Mutating a minibinder against a DUF2521 protein

The target is a DUF2521 family protein from Bacillaceae, or possibly one domain of it. Its site is mostly helical, with both hydrophobic and charged side chains.

Target sequence: MGIVISLEPHRIQKEWKEEKRLLQDLDVREVKATAEKVFTPVFHRFEFPYSFLEEACMDLALEAFLSGGKFSRYVENRALPFTFQLQAGAAAGGIAEELYEFMQCWVEDDPGCYYKEMKEAVDSFIMYWWKRGLETGVRKQSTDFRKR

Starting binder, 64 residues: MSKIEQLFLLFFRFFLRRTGARPKFYQFFKNGFKSSKSPEDREKDWPKFWKKYYEIFLKEFLSE

Folding the sequences together gives this model.
């Protein structure tokens, strides 16, 4: 019992340290600019109609970035092996679905046109930041050669 | 925005994730959608929702 308890806190603490290290490379201004650009077709303007929608985008971009960074340890020959691609797709897809469901609550009055544009925007935005997290994680591994 | 402000905002968001406040935040807005409150009313209300978490975060952030 004591050995299991010791491993759990140590693993959780190590995971949070790695996440904090990844976040040092996330540029909040770039996330905001990307969100505005990607969602312009949905809202037909440069700015979000409500700040809480932008906040949700920022939160889930963070989740996507950390999720992608987590998968970086499985990258081989500059690619994610097929055995991890299903898990990666499920992880990124879950984050996109969460953002999509939140967005739908506030655009129901809109015709089906916004539905298509909303889903495309959400999928594109989350996948972009997921991939950025993966890339950042890979890059940090190659610059941290001391650990090996 | 300065690098310090960016890191502060990122660590606040990380704090919300760590505490499980993010699901409560989304439920606050989803439940508001079901009420008779408009999006404009919810836009006014959401800073009040975050105020308590922000105060807790400041205490923890400044106590380091």
């Amino acid at each position: 019992m004591g050995i299991v308890i010791s491993l759990e806190p140590h693993r959780i603490q190590k995971e949070w340290k790695e996440e904090k290290r990844l976040l040092q490379d996330l540029d909040v201004r770039e996330v905001k600019a990307t969100a505005e650009k990607v969602f312009t077709p949905v809202f037909h303007r440069f700015e979000f109609p409500y700040s809480f929608l932008e906040e949700a985008c920022m939160d889930l971009a963070l989740e996507a970035f950390l999720s992608g960074g987590k998968f970086s340890r499985y990258v081989e020959n500059r690619a994610l092996p097929f055995t991890f691609q299903l898990q990666a797709g499920a992880a990124a897809g879950g984050i996109a679905e969460e953002l999509y469901e939140f967005m739908q609550c506030w655009v129901e009055d809109d015709p089906g046109c916004y539905y298509k544009e909303m889903k495309e925007a959400v999928d594109s935005f989350i996948m972009y930041w997921w991939k950025r997290g993966l890339e950042t994680g890979v890059r940090k591994q190659s610059t941290d050669f001391r650990k090996r | 925005m300065s690098k310090i402000e960016q890191l502060f905002l990122l660590f606040f968001r990380f704090f919300l994730r760590r505490t499980g406040a993010r699901p409560k935040f989304y439920q606050f807005f989803k439940n508001g959608f079901k009420s008779s409150k408009s999006p404009e009313d919810r836009e006014k209300d959401w800073p009040k929702f975050w105020k308590k978490y922000y105060e807790i975060f400041l205490k923890e952030f400044l106590s380091e």

All structures and binding effects here are computed, not measured. Each mutant is made from and compared with the template, the best design so far.

What do E to L at position 40 and R to E at position 42 do? Prediction: the mutant ranks worse. In the template, E40 hydrogen-bonds to target Y50 and R42 rests against target W106. The mutant cannot be placed reliably, so its contacts are unknown.

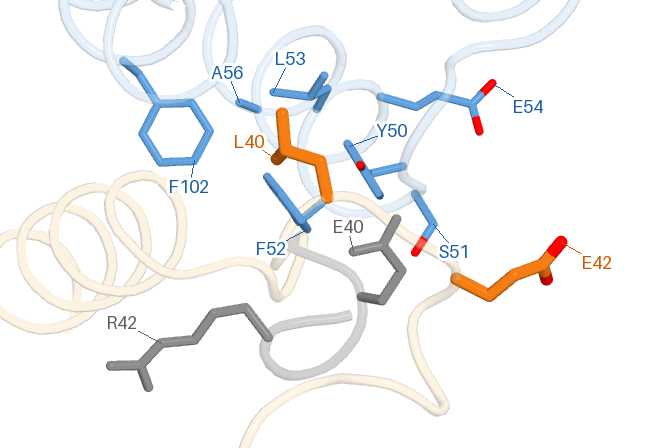
Mutations at 40 and 42 on the template's pose near target Y50 and F52, with old side chains gray, new ones orange and target residues blue. Throughout, dashed lines are the polar contacts of just the one model drawn; some don't hold up in repeat predictions, and the text doesn't count them.

How about W to K at position 46? Prediction: it ranks far better and becomes the template. Like tryptophan, lysine lies against target F52 and E55, but it adds a salt bridge to E55 and a hydrogen bond to target S51. A charged tip on a long hydrocarbon stem probably suits this mixed patch.

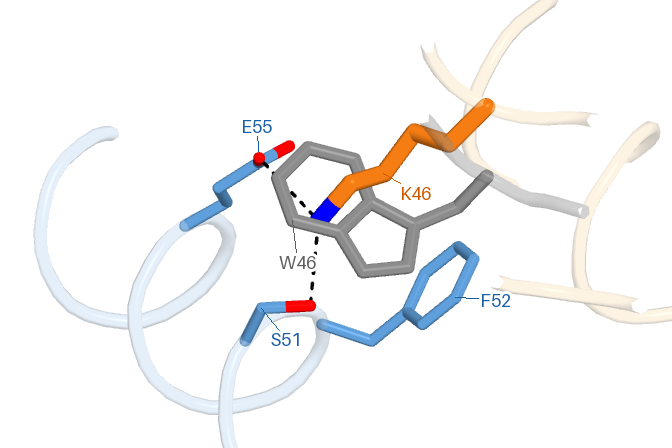
W to K at 46, beside target S51, F52 and E55.

What follows from L to K at position 9, R to S at 22, F to K at 33 and E to Q at 64? Prediction: the modelled interface deteriorates. Position 9 leaves target V28, 22 loses salt bridges to target E63 and E98, and 64 loses its bridge to target K20. K33 hydrogen-bonds to the backbone of target C105, apparently too little compensation.

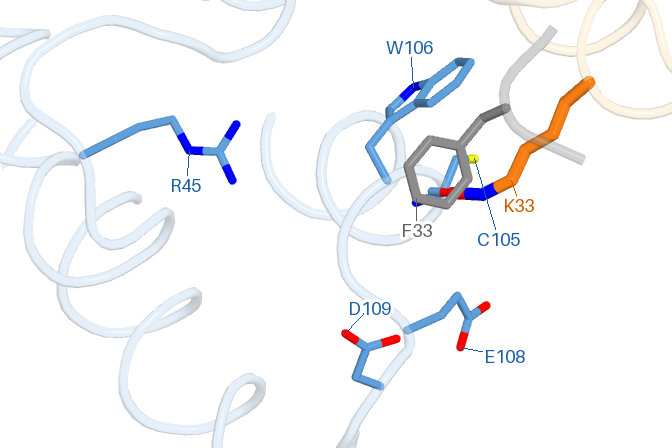
F to K at 33, near target C105, W106 and D109.

And R to D at position 22 with F to V at 25? Prediction: the mutant scores far below the template, with no dependable pose. R22 sits among target D59, E63 and E98, which would probably repel aspartate. Valine may also fall short of target F52, which F25 touches.

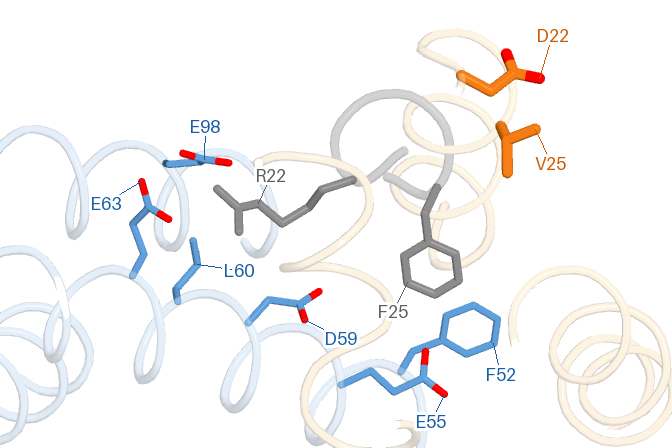
Mutations at 22 and 25 on the template's pose, near target F52, D59 and E63.

What about L to V at position 10 and F to I at 29? Prediction: the ranking is about the same, and the template stays. V10 touches target L23 instead of L26 and V28, while I29 keeps target F52 and F102 but loses W106. Smaller hydrophobic residues seem tolerable here.

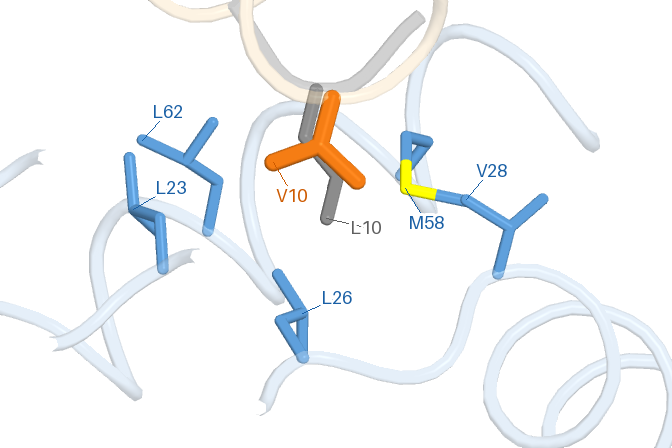
L to V at 10, near target L23, L26 and V28.

What does E to P at position 60 do? Prediction: it ranks far worse, and its placement is uncertain. E60 has no lasting target contact, so the likelier cause is proline disrupting the binder's third helix.

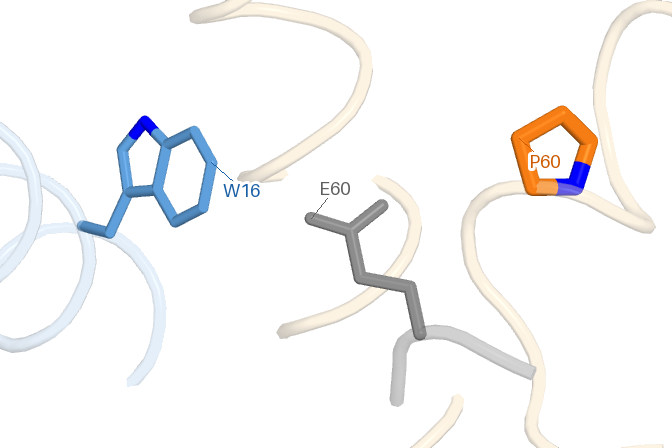
E to P at 60 on the template's pose, with target W16.

How do F to L at position 14 and K to I at 46 fare? Prediction: they are expected to reduce affinity. L14 keeps target W16 and E19 and reaches L62, but loses K20, L23 and L66. I46 gives up all of lysine's contacts, including the bridge to target E55. Either loss could matter.

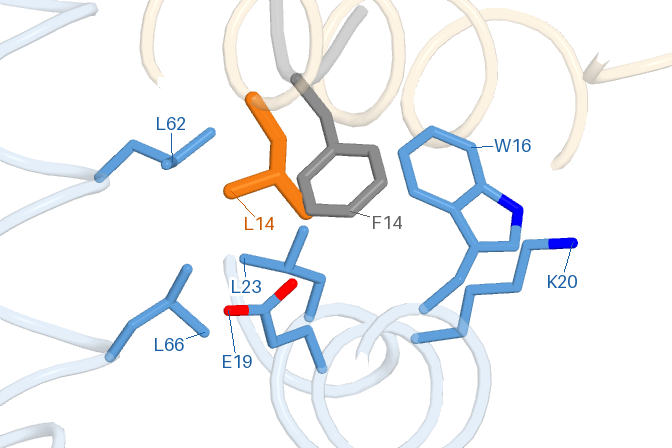
F to L at 14, near target W16, E19 and L62.

What comes of Q to E at position 6, L to Y at 9, G to I at 32 and F to K at 33? Prediction: the mutant ranks better and is the new template. E6 trades a hydrogen bond to the backbone of target V28 for a bridge to target R29, despite the like-charged target D27 nearby. Y9 keeps target V28 and adds M58, K33 bridges to target D109, and I32 makes no steady contact. The credit cannot be divided.

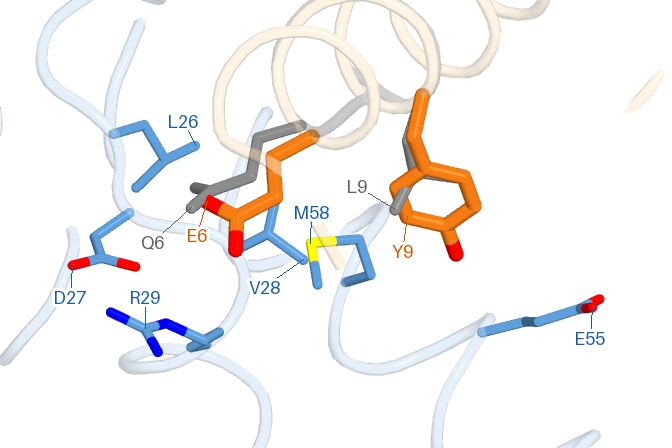
Mutations at 6 and 9, near target V28, R29 and M58.

What about F to K at position 25 with Y to S at 26? Prediction: the modelled interface deteriorates. K25 leaves target F52 and bridges to D59, while S26 swaps target E98 and F102 for E101. The binder shifts, and E6 loses its bridge to target R29. Removing the tyrosine ring may help unseat it.

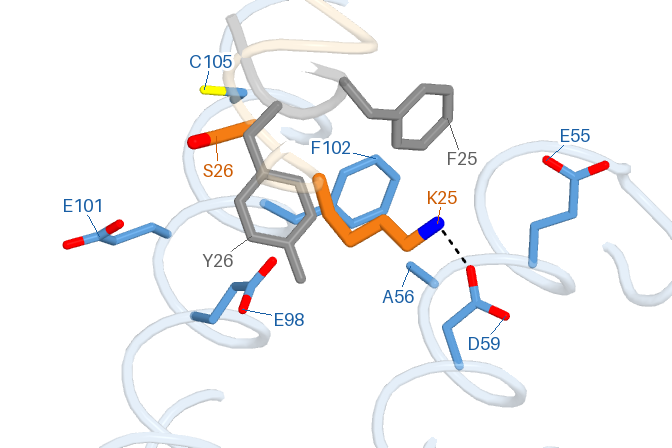
Mutations at 25 and 26, with the old binder laid onto the new pose, near target D59, E98 and F102.

How does F to M at position 14 compare? Prediction: it scores about level, so the template stands. Methionine loses target L66 but keeps W16, E19, K20 and L23, suggesting that a flexible chain can replace the ring.

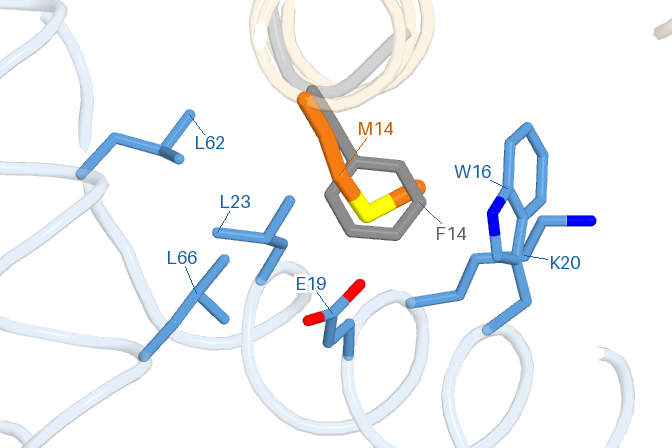
F to M at 14, among target W16, E19, K20 and L23.

What happens with L to I at position 7, F to L at 14, R to K at 18 and R to F at 22? Prediction: the set is expected to weaken binding. K18 gains bridges to target E15 and E19, but I7 loses target Q24, L14 loses target K20 and L66, and F22 cannot keep arginine's bridges to target D59 and E63.

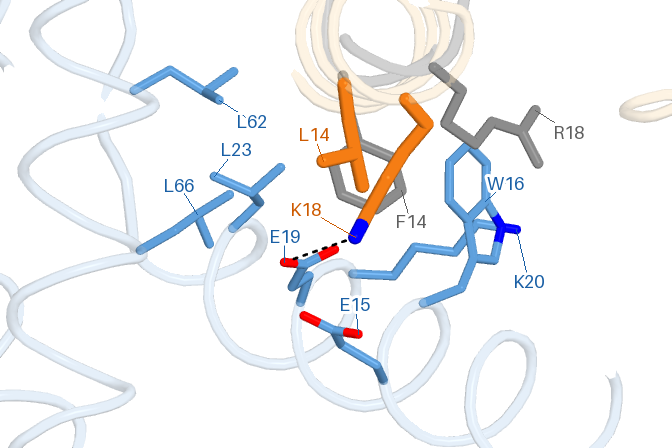
Mutations at 14 and 18, near target E15, W16 and E19.

And R to L at position 13 with F to K at 25? Prediction: the pair scores above the template and replaces it. L13 gives up bridges to target E55 and D59 and settles against target M58. K25 leaves target F52 and takes over those bridges, while binder Y26 gains a hydrogen bond to D59. Lysine at 25 may pay off only with suitable neighbours, such as L13 or Y26.

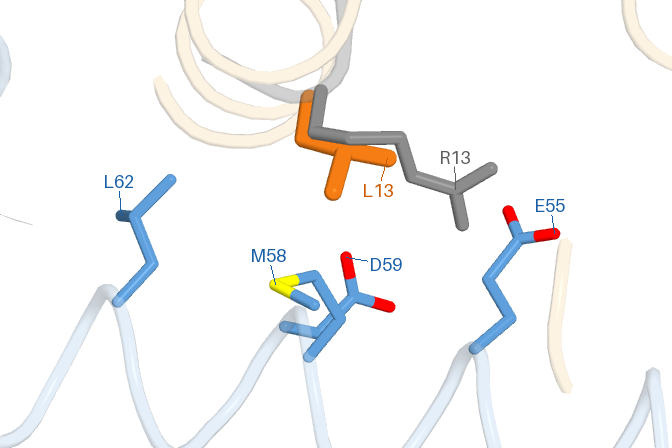
R to L at 13, near target E55, M58 and D59.

What does K to M at position 25 do? Prediction: it ranks worse. Methionine is similar in length but uncharged, and the bridges to target E55 and D59 disappear. This single mutation suggests that the charge matters in this template.

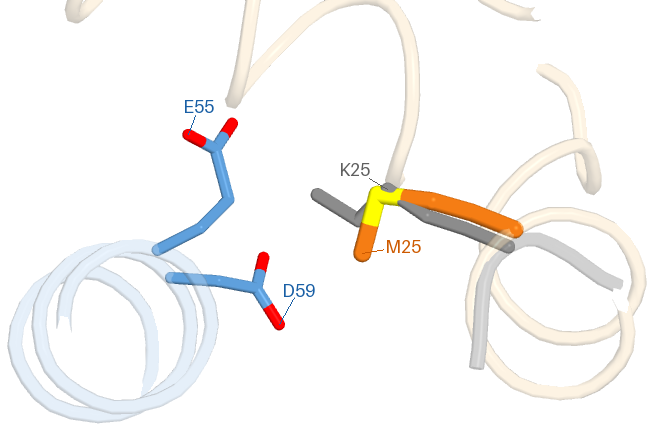
K to M at 25, beside target E55 and D59.

How about E to D at position 6 with E to L at 43? Prediction: the mutant ranks far worse, without a trustworthy pose. The shorter aspartate may miss target R29, and leucine cannot make E43's side-chain hydrogen bond to target S51.

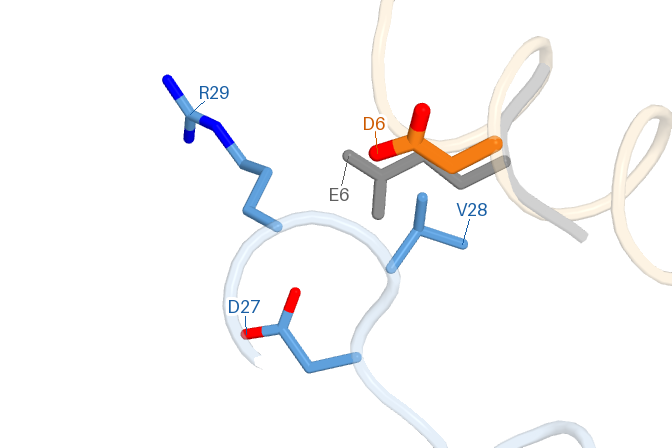
E to D at 6, near target D27, V28 and R29.

What follows from F to Q at position 11, K to F at 25, Y to F at 26 and E to Q at 64? Prediction: the modelled interface deteriorates sharply. Both new rings touch target F102, but K25's bridges to target E55 and D59 vanish, along with Y26's hydrogen bond to D59. Positions 11 and 64 both lose target K20.

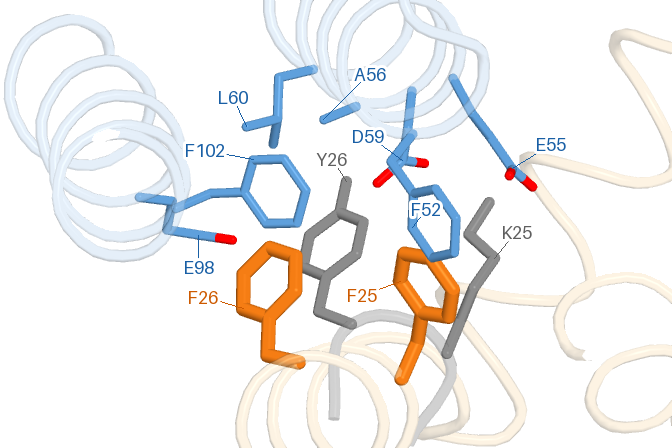
Mutations at 25 and 26, near target E55, D59 and F102.

What about F to H at position 14? Prediction: the ranking barely moves, and the template is kept. Histidine loses target L66, retains W16, E19, K20 and L23, and adds a hydrogen bond to E19. This partly charged patch seems to accept a polar ring.

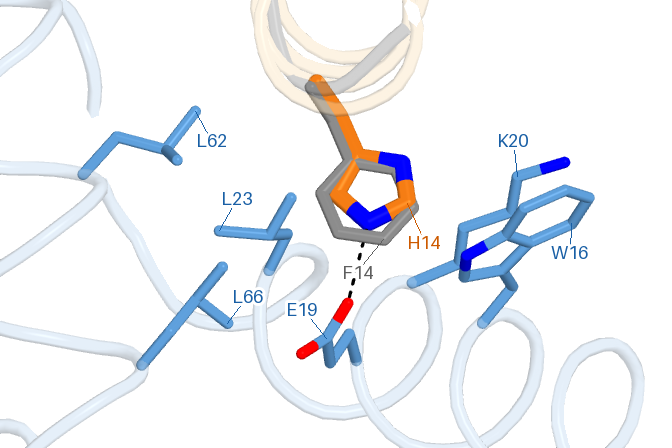
F to H at 14, among target W16, E19, K20 and L23.

How do E to W at position 6 and K to N at 25 fare? Prediction: the mutant scores far below the template, and no clear binding mode emerges. Both become neutral, which presumably costs the bridges from 6 to target R29 and from 25 to target E55 and D59.

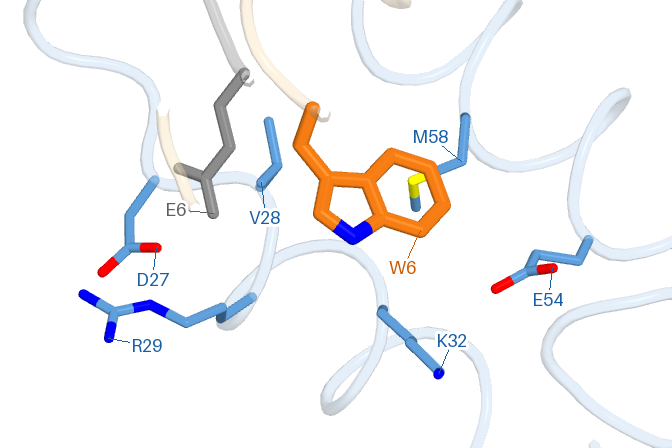
E to W at 6, near target D27, V28 and R29.

And L to M at position 7 with R to T at 42? Prediction: the pair ranks far worse. Position 7 still touches target Q24, and 42 still only grazes target F52. Binder K25 and Y26 lose some packing, but the contacts do not explain so large a drop.

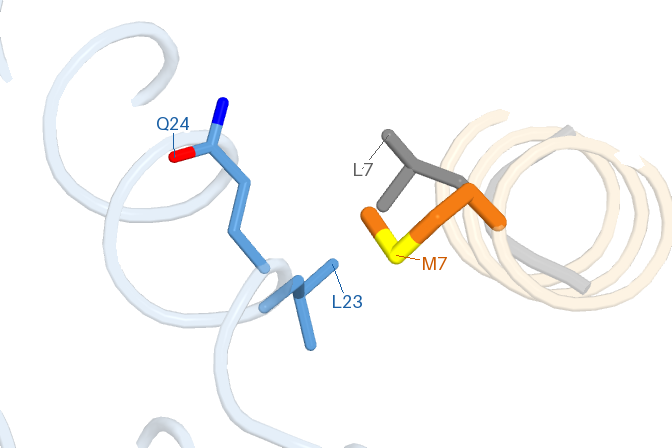
L to M at 7, beside target L23 and Q24.

What do A to L at position 21 and P to D at 39 do? Prediction: the mutant ranks better and becomes the template. Neither residue at 21 holds a target contact, and 39 merely brushes target P49 instead of E47. Binder K33 even loses its bridge to target D109, so the contacts leave the gain unexplained.

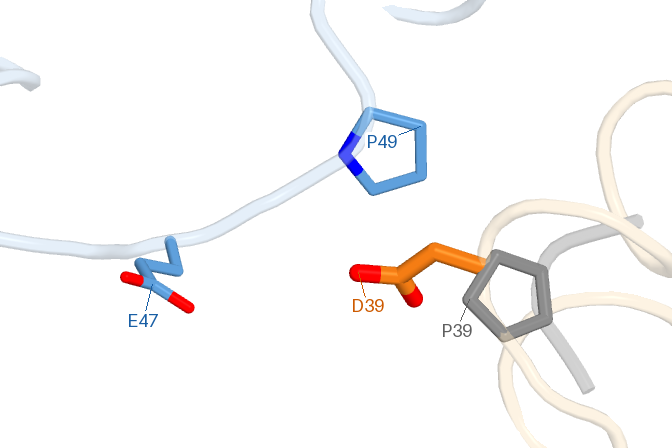
P to D at 39, near target E47 and P49.

That mutant is the best overall. It ranks far better than the start, with a confidently modelled interface, and carries the new residues E6, Y9, L13, L21, K25, I32, K33, D39 and K46.

Final binder: MSKIEELFYLFFLFFLRRTGLRPKKYQFFKNIKKSSKSDEDREKDKPKFWKKYYEIFLKEFLSE

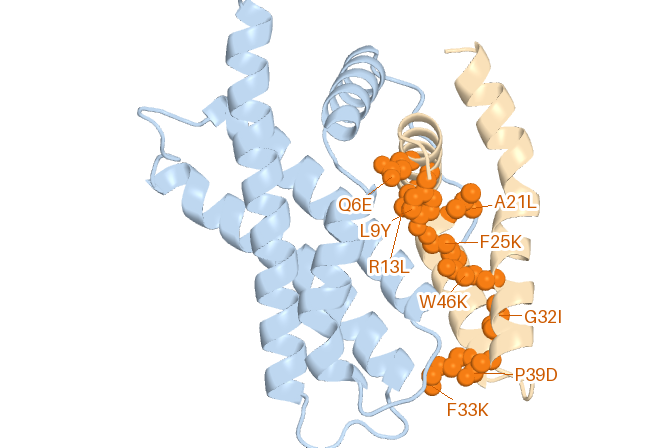
The final complex, with the target pale blue, the binder pale orange and side chains that differ from the start as orange spheres.

The predictions favor a binder that sets positive charges against the target's acidic stretch: K46 at target E55, K25 at E55 and D59, R22 at E63, and R17 at E19 and E63. The two lysines have the clearest support, from single mutations. Nearby, the favored designs keep binder E6 paired with target R29, and hydrogen bonds from binder Y26 to target D59 and binder E43 to target S51.

Around these, the predictions favor hydrophobic cover: binder positions 9, 10 and 13 over target V28 and M58, and 29 over target F52 and F102. Position 14, facing target W16 and L23, accepts F, M or H, whereas leucine appears only in combinations that rank worse.

They disfavor proline at binder position 60 and neutralizing K25 once it holds the acidic pair. Replacing R22 or R42 also accompanies worse rankings, though always alongside other mutations.